# A minibinder for a Cytophagales protein-glutamate methylesterase

Target sequence, possibly a single domain of the protein: MSASLMINSPIKCLIIDDDIFSARIIQKFTADTDILELVGTANGGIEAASILRDTSVDVLFLDIEMPDMSGLDLLTTIQNKDLLVIVTSASREYAVEAFEQNVIDYLVKPITYSRFLIAVQKAHERLNQRQQTSAPADFTFVKVEQKLIKIYFADIQYIEALGDYVHIVSNGKKTIVYATLKATVSRFPASKFIRVHRSFIVNIDAITAVEGNNVAISNKFIPIGATYAKSVLQLLSKY

Starting binder, 75 residues: DERYRRKVEENLAAMQAEAAKVIEEMFDDPDSGADYVIVWGGISKDGILYLFAEFFDEDGEEIDSYAGQSDLLAD

The predicted pose of the binder on its target:
């Protein structure tokens, strides 16, 4: 029995601003924005450094005009490539220098909610791109009768070729797709799926036993083809 | 300067009127959970006028807020 994986990961943000009014307006906008989670506020560079050391932060709202440590100085000392920075300032004059530090956006005070949302959307798009490149998908889409159907890899037991179609078998369900096994296997993670026969691809995690020239999956024995036997045994010996 | 003072008064009055409307709506809503409100604000060093109305439930947790801001240096 497979279970749906729910990932609910809001964007963790930190506000660095010594002006309580500016910090409060950004705090309100963050509270009004479902995808954001405020993890802290800091009124200067020393406090900010402490929070950044101890807490996971995705996005930084940084005032560049702070009395003890310039926000530009703090920006140049931040070496975390994964930290996204949105600069705030009462002036446009530092925008070129901020852009040279690869900030996501530059917000001129007074900050409107609409302008805040634009900056947040830019950060969100950047984070989504990273997630796609740093972790493989847990699912794929297959075309069934002019529809795209989402199928989670963890739910699949095996895939069988039947004529011009493949049958993707999950507990109690078959999804019939116009495709070849070759085309289908190229879309599935090779670490989880292995072709055992000219007509079968199996989910390694669904195998309950190997018996003779068969793999057992739940209530079915699937033959291992002679051509595939060596590669199947080599892979399964790693477990 | 009398021009500056009038601008502050006009912008503040507008923000106070909007805040008063939000306060009335919040306490008239039986599902809001609002127990009290704190109103505060001022003029920042950058010449921006701020007004906040912060709403709290009976446990002292903030449940909503109004924020107004106006750039007093703009004509």
């Amino acid at each position: 029995m497979s279970a749906s994986l729910m990932i609910n990961s809001p964007i963790k943000c930190l506000i660095i601003d010594d002006d309580i009014f500016s910090a409060r307006i950004i705090q309100k906008f963050t509270a009004d924005t479902d995808i954001l989670e405020l993890v802290g506020t800091a009124n200067g560079g020393i406090e900010a450094a402490s929070i950044l050391r101890d807490t996971s932060v995705d996005v930084l709202f940084l005032d560049i005009e702070m009395p003890d440590m310039s926000g530009l100085d703090l920006l140049t000392t931040i070496q975390n490539k994964d930290l996204l920075v949105i600069v705030t300032s009462a002036s446009r004059e530092y925008a070129v220098e901020a852009f040279e530090q690869n900030v996501i956006d530059y917000l001129v005070k007074p900050i409107t909610y609409s302008r805040f949302l634009i900056a947040v959307q830019k950060a969100h798009e950047r984070l989504n791109q990273r997630q796609q490149t740093s972790a493989p998908a847990d699912f794929t889409f297959v075309k069934v009768e002019q529809k795209l159907i989402k199928i989670y890899f963890a739910d699949i037991q095996y895939i069988e070729a039947l004529g011009d179609y493949v049958h993707i078998v999950s507990n109690g369900k078959k999804t019939i797709v116009y495709a070849t096994l070759k085309a289908t296997v190229s879309r599935f993670p090779a670490s989880k799926f292995i072709r055992v026969h000219r007509s079968f691809i199996v989910n390694i995690d669904a195998i309950t036993a190997v018996e003779g020239n068969n793999v057992a999956i739940s209530n079915k024995f699937i033959p291992i083809g002679a051509t595939y036997a060596k590669s199947v045994l080599q892979l399964l010996s790693k477990y | 300067d009398e021009r500056y003072r009038r601008k502050v008064e006009e912008n503040l009055a507008a923000m106070q009127a909007e805040a008063a409307k939000v306060i009335e709506e919040m306490f008239d809503d039986p599902d809001s959970g609002a127990d009290y409100v704190i109103v505060w604000g001022g003029i920042s060093k950058d010449g921006i006028l701020y007004l906040f109305a912060e709403f709290f439930d009976e446990d002292g947790e903030e449940i909503d807020s109004y924020a107004g801001q106006s750039d007093l240096l703009a004509d």

The site centres on a helical stretch of the target bearing Phe21, Arg24, Ile25 and Lys28. Beside it lie the acidic Asp18, Asp19, Asp63 and Glu65, and a loop carrying Lys109, Pro110 and Ile111. The binder faces this surface with three strands. Every structure and binding effect described here is a computational prediction, not a measurement. Each variant is built on, and compared with, the best design so far, called the incumbent.

## The binder's sheet and the target helix

Between the starting design and Ile43Val + Glu54Gln, the better predicted binder is the starting design. Binder Ile43 only grazes target Phe21, whereas Glu54 forms a salt bridge with target Arg24. The variant has no reliable pose. Removing the charge opposite the arginine is a plausible cause, though the substitutions are not tested separately.

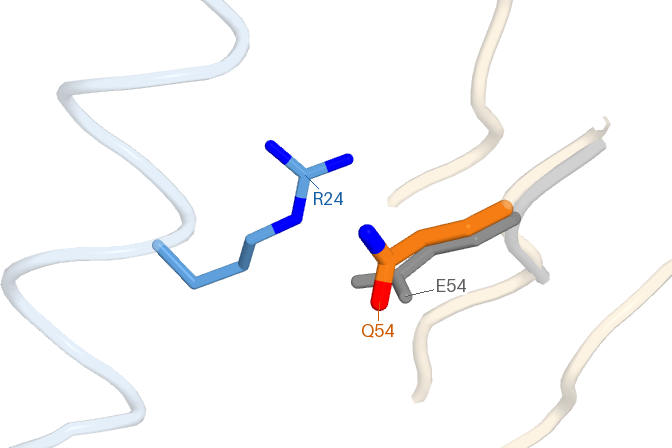
Glu54Gln beside target Arg24, with the old side chain in gray, the new one in orange and target residues in blue. Dashes in these pictures mark polar contacts in a single prediction; some don't hold up in repeat predictions, and the text doesn't count them.

Ile48Val + Phe52Met + Glu54Ala + Glu62Leu modifies the binder, and predicted affinity falls sharply. In the incumbent, Ile48 rests on target Lys109 and Pro110, Phe52 covers target Phe21, Arg24 and Ile25, and Glu54 and Glu62 both pair with Arg24. The variant gives up an aromatic ring and both acids at once, and cannot be placed with confidence.

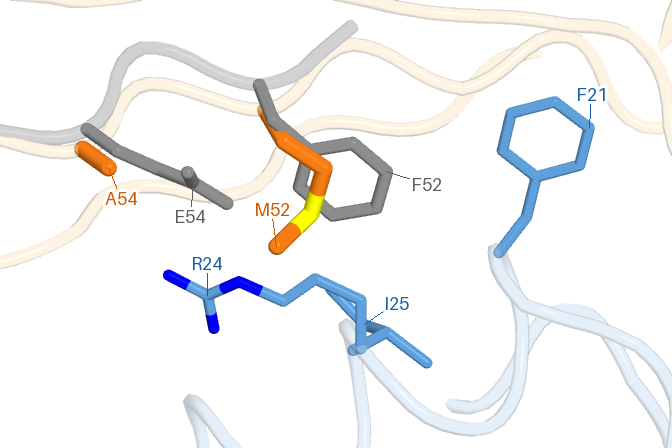
Phe52Met and Glu54Ala overlaid on the earlier pose, with target Phe21, Arg24 and Ile25.

Once Tyr4Arg + Ser65Gln is introduced, the design becomes a weaker predicted binder. Its Tyr4 has no steady target contact, but Ser65 hydrogen-bonds to target Arg24 and makes a backbone hydrogen bond with Lys28. No dependable pose emerges; glutamine may be too long for so close an approach.

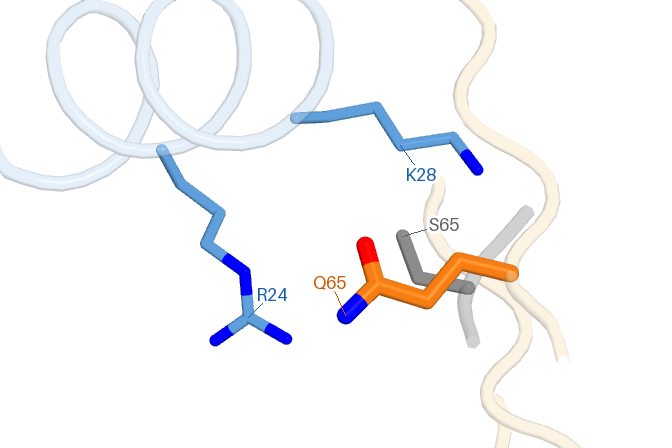
Ser65Gln with target Arg24 and Lys28.

Taken as a set, Tyr50Phe + Glu54Asp + Leu73Asn appears to favor modelled binding, and becomes the incumbent. Binder Tyr50 lay against target Phe21, and Phe50 reaches Ile25 as well, suggesting that a ring without a hydroxyl suits this nonpolar patch. Asp54 keeps the Arg24 salt bridge, while position 73 stays out of contact. Binder Ser44 now meets target Phe21, Lys45 gains packing and a backbone hydrogen bond with target Asp19, and binder Asp46 no longer sits near that like charge. No single substitution can be credited.

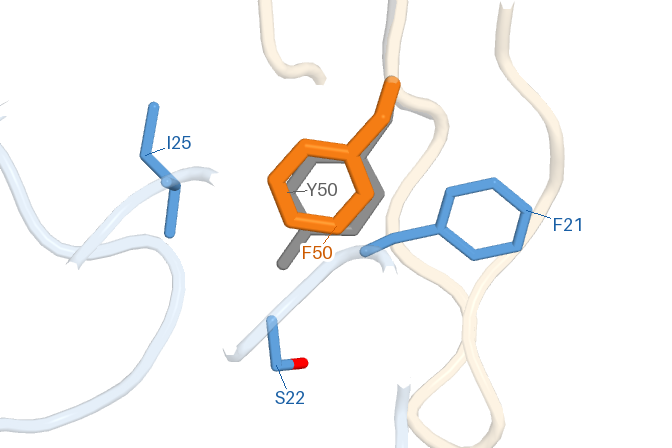
Tyr50Phe with target Phe21, Ser22 and Ile25.

## Position 40 and the binder's helix

For Asn11Ser + Gln16Leu + Trp40Phe, the predicted call is little change in binding, and the incumbent stays. Binder positions 11 and 16 make no lasting target contact. Trp40 lies against target Phe21 and Arg24, which the smaller phenylalanine only brushes, and binder Ser44 loses its contact with Phe21.

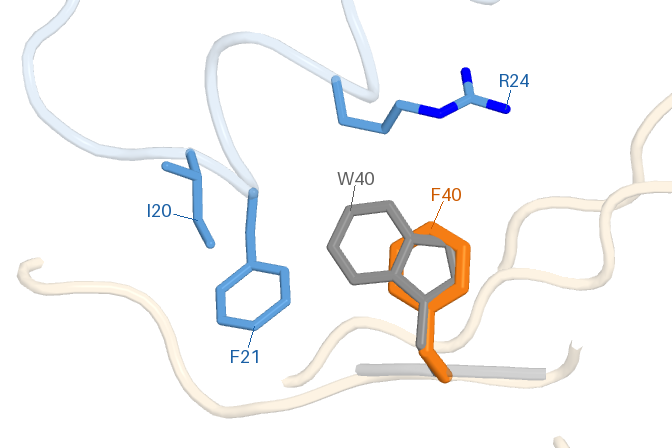
Trp40Phe with target Ile20, Phe21 and Arg24.

Consider Ala14Glu + Phe27Leu + Trp40Phe, which is predicted to worsen binding. The interface thins in the same way, at binder positions 40 and 44. The helix substitutions do not touch the target, so the contacts leave the difference from the previous variant unexplained.

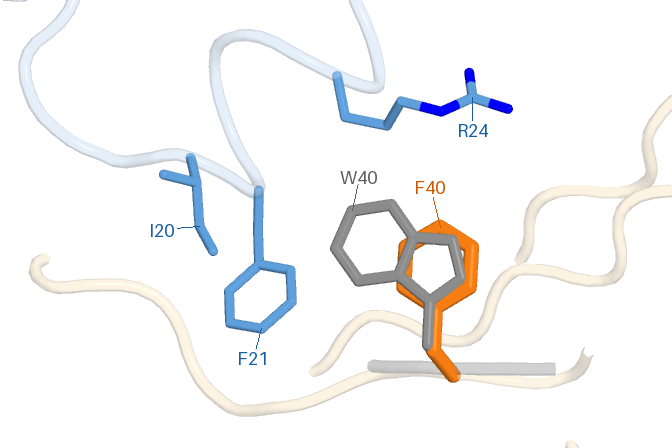
Trp40Phe among target Ile20, Phe21 and Arg24.

Of the incumbent and Val8Ile + Glu18Lys + Trp40Phe, the incumbent is expected to bind better. Binder positions 8 and 18 are off the interface. Phe40 now skims only target Arg24, and Ser44 again leaves target Phe21. Tryptophan's larger ring seems to span this surface better, although one Phe40 variant holds level.

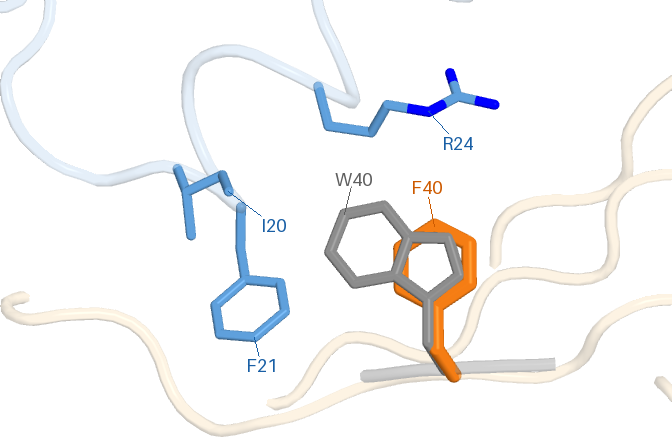
Trp40Phe near target Ile20, Phe21 and Arg24.

With Glu18Lys + Ile63Val, predicted affinity holds roughly steady, and the incumbent is kept. Neither binder position engages the target before or after, consistent with the neutral result.

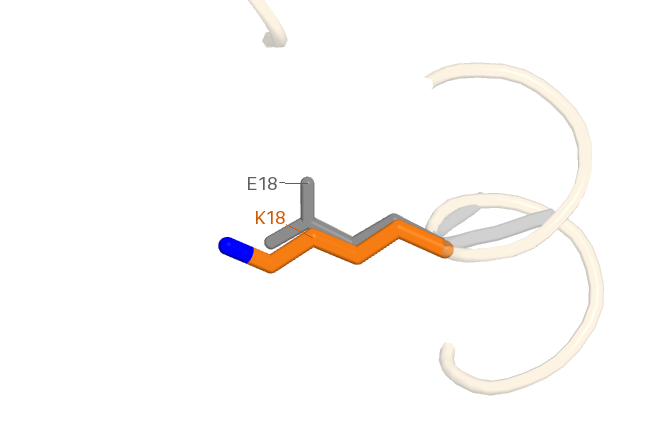
Glu18Lys, with no target residue close enough to draw.

## The Lys45 loop and neighboring strands

Once Ser44Thr + Phe50Asn + Asp54Glu + Glu62Ser is in place, predicted binding is far weaker. The incumbent's Ser44 and Phe50 sit on target Phe21, and Asp54 and Glu62 pair with target Arg24. The variant has no trustworthy pose. Glu54 formed that salt bridge in the starting design, so the polar residue at 50 and the missing acid at 62 are likelier causes.

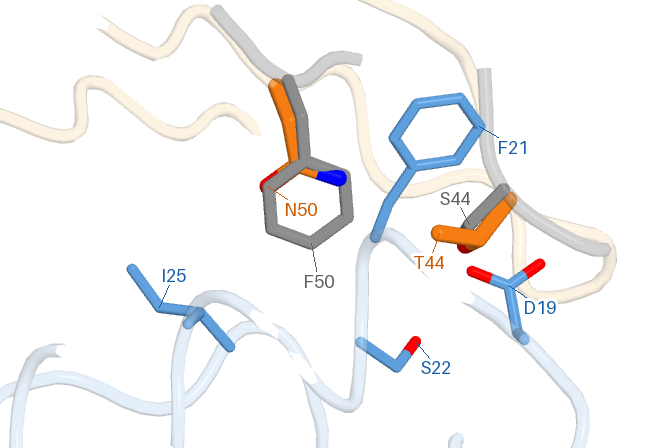
Ser44Thr and Phe50Asn overlaid on the earlier pose, with target Asp19, Phe21, Ser22 and Ile25.

Together, Lys45Phe + Phe50Ala + Ser65Ile appears to strongly disfavor modelled binding. Binder Lys45 forms salt bridges with target Asp18 and Asp63 and hydrogen-bonds to the backbone of Glu65, which a phenyl ring cannot do. Ala50 removes the ring covering target Phe21 and Ile25, and Ile65 lacks the hydroxyl that serine offers target Lys28. Any of these could explain why the pose becomes uncertain.

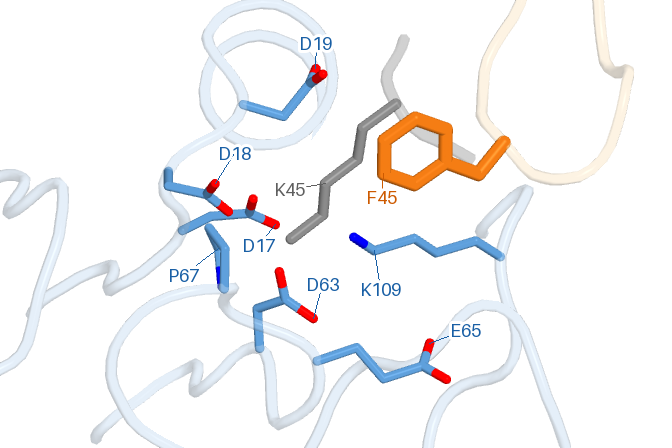
Lys45Phe overlaid on the earlier pose, with target Asp18, Asp19, Asp63, Glu65 and Lys109.

The prediction for Asp46Glu + Phe50His + Asp54Asn is reduced binding. Binder Glu46 keeps the salt bridge to target Lys109, but lies near target Asp19 as well as Glu65, both like charges. His50 still meets target Phe21 and Ile25 with a more polar ring, and Asn54 trades the Arg24 salt bridge for a hydrogen bond. Binder Ser44 and Lys45 lose their contacts with Phe21 and Asp19, respectively. New contacts, from binder Trp40 to target Ile20 and binder Asp64 to target Lys28, apparently do not compensate.

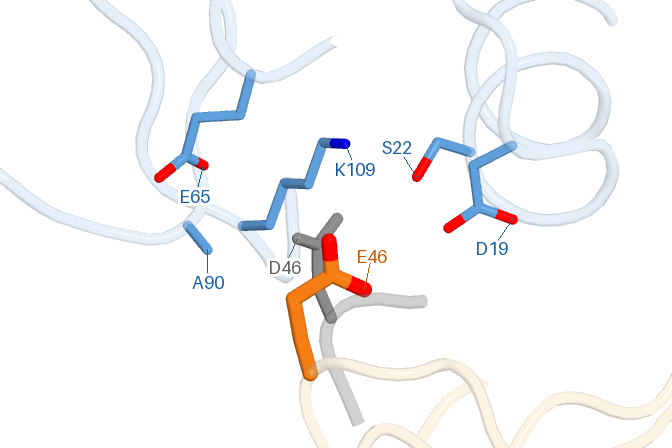
Asp46Glu with target Asp19, Glu65, Ala90 and Lys109.

Consider Asp54Asn + Glu62Asp, which greatly worsens predicted binding. Both original side chains form salt bridges with target Arg24; here one is neutralized and the other shortened, and no convincing pose remains. The previous variant keeps a pose with Asn54, which suggests that the reach of Glu62 matters too.

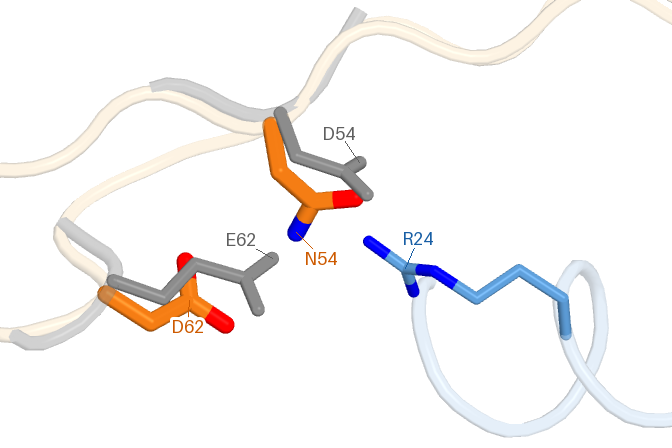
Glu62Asp and Asp54Asn overlaid on the earlier pose, with target Arg24.

Between the incumbent and Ser44Val + Lys45Tyr + Tyr66Gln + Gln69Leu, the incumbent is by far the better predicted binder. The variant, whose placement is unresolved, loses the lysine charge facing the target's acids and the Gln69 amide that hydrogen-bonds to the backbone of target Ile111. Valine also adds bulk beside target Phe21. Binder Tyr66 hardly reaches target Lys28, so it is a less likely cause.

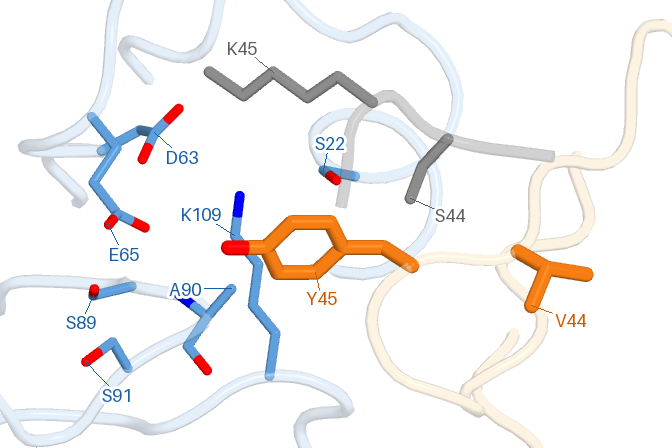
Lys45Tyr and Ser44Val overlaid on the earlier pose, with target Ser22, Asp63, Glu65, Ala90 and Lys109.

## The third strand and the periphery

Asn11Ser + Glu18Lys + Asp57Asn + Gly68Leu modifies the binder, and predicted affinity rises, making this the incumbent. None of these positions contacts the target steadily. Binder Ser65 exchanges its side-chain hydrogen bond to target Lys28 for packing, which hardly explains the gain. Leucine generally suits a strand better than glycine and might steady the sheet, but that effect is not isolated.

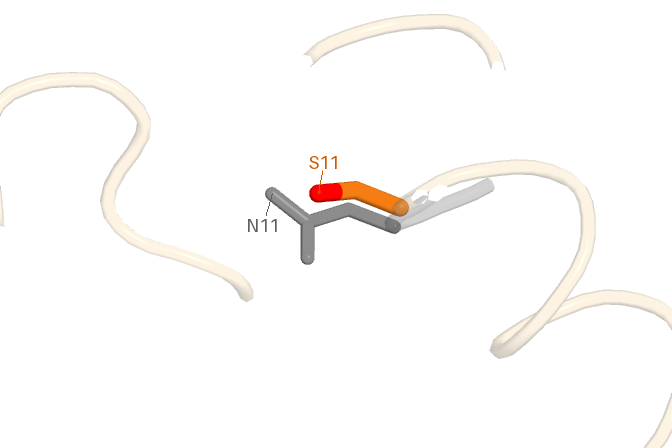
Asn11Ser, with no target residue near enough to show.

Once Phe50Tyr + Ser65Arg + Tyr66Phe is introduced, the design becomes a much weaker predicted binder, with no settled pose. Tyr50 returns a hydroxyl to the patch at target Phe21 and Ile25, though the starting design accommodates it, and position 66 is marginal to the interface. Arg65 is more suspect, since it puts a long, positive side chain where serine sits against target Lys28.

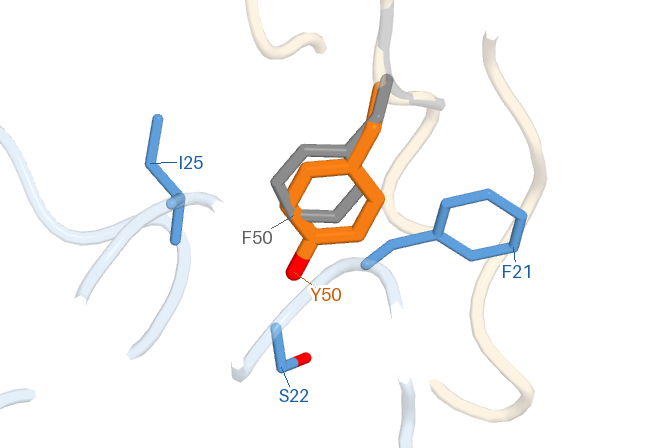
Phe50Tyr overlaid on the earlier pose, with target Phe21, Ser22 and Ile25.

As a group, Glu62Leu + Ala67Leu + Asp71Leu appears to heavily disfavor modelled binding. Binder Leu67 adds target Ile25 to alanine's contact with Lys28. However, Leu62 only grazes target Arg24 where glutamate formed a salt bridge, and Leu71 loses aspartate's contact with target Pro110. Binder Phe52 also leaves target Phe21, and Asp46 comes near target Asp19. The added nonpolar bulk seems a poor exchange.

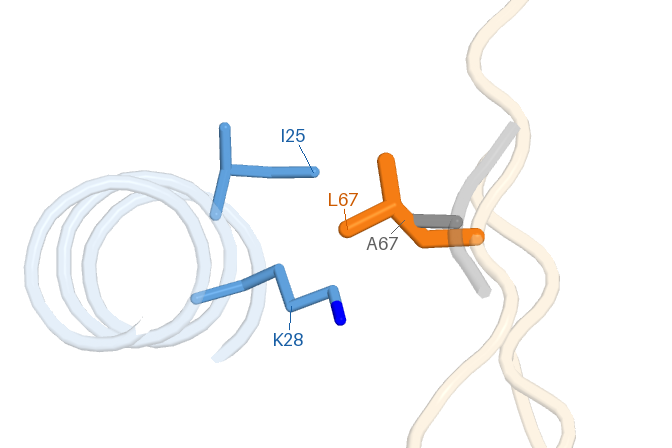
Ala67Leu with target Ile25 and Lys28.

For Glu9Arg + Ile63Val, the predicted call is enhanced binding, and the variant takes over as incumbent. Neither binder residue touches the target. Binder Asp64 no longer lies near the like-charged target Asp32, while Ser65 stops packing against target Lys28. Ile63Val was part of a neutral variant earlier, hinting at Glu9Arg, but the background differs and the contacts give no clear mechanism.

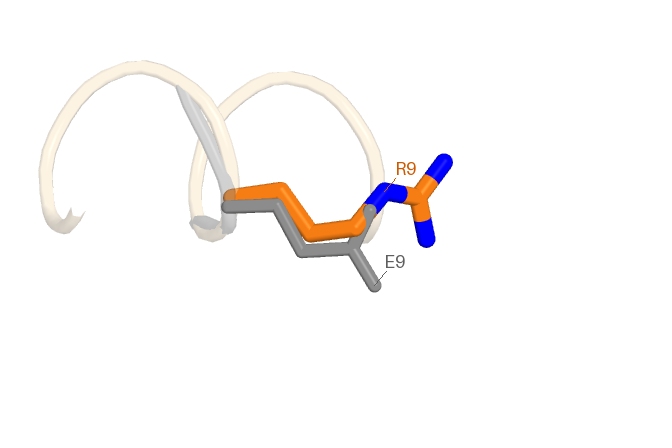
Glu9Arg, with no target residue within drawing range.

Consider Ser44Met + Asp54Gln, which is expected to make binding much worse. Methionine may crowd the spot where binder Ser44 meets target Phe21, and glutamine cannot keep the salt bridge to target Arg24. The pose is too uncertain to tell which matters more.

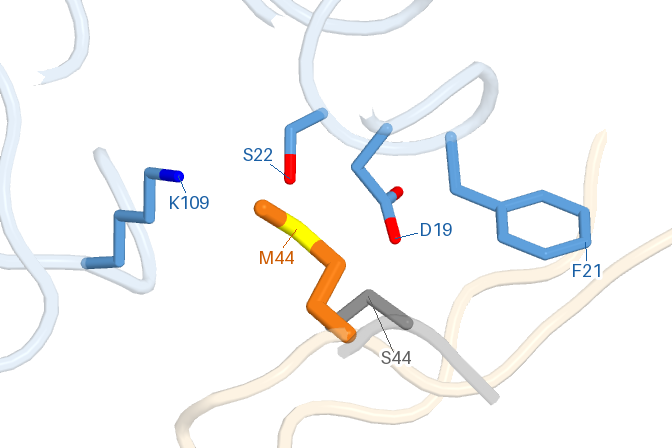
Ser44Met overlaid on the earlier pose, with target Asp19, Phe21, Ser22 and Lys109.

## The whole interface

The best design carries Glu9Arg + Asn11Ser + Glu18Lys + Tyr50Phe + Glu54Asp + Asp57Asn + Ile63Val + Gly68Leu + Leu73Asn. It is predicted to bind far better than the start, with a confidently modelled interface.

Its sequence: DERYRRKVRESLAAMQAKAAKVIEEMFDDPDSGADYVIVWGGISKDGILFLFADFFNEDGEEVDSYALQSDLNAD

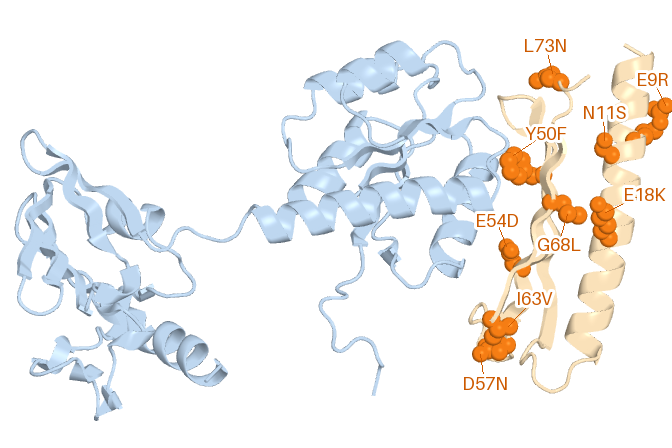
The final complex, with the target in pale blue, the binder in pale orange and side chains that differ from the start as orange spheres.

The predictions favor aromatic cover for target Phe21, Ile25 and the stem of Arg24, supplied by binder Trp40, Phe50 and Phe52. They also favor acids at binder positions 54 and 62 to pair with Arg24, aspartate and glutamate respectively in the best design. Binder Lys45 complements target Asp18 and Asp63, while Asp46 pairs with target Lys109. Binder Ile48, Gln69 and Asp71 rest on target Pro110, with Gln69 also bonding to the Ile111 backbone. Small residues appear preferable at binder positions 44 and 65, and perhaps 67.

The predictions disfavor neutralizing either partner of Arg24, shortening Glu62, replacing Lys45 with an aromatic, putting a small or polar residue at 50, and adding bulk at 44 or 65. Because every variant combines substitutions, these preferences are inferred from recurring patterns. With that interface intact, changes away from the target can still improve predicted binding.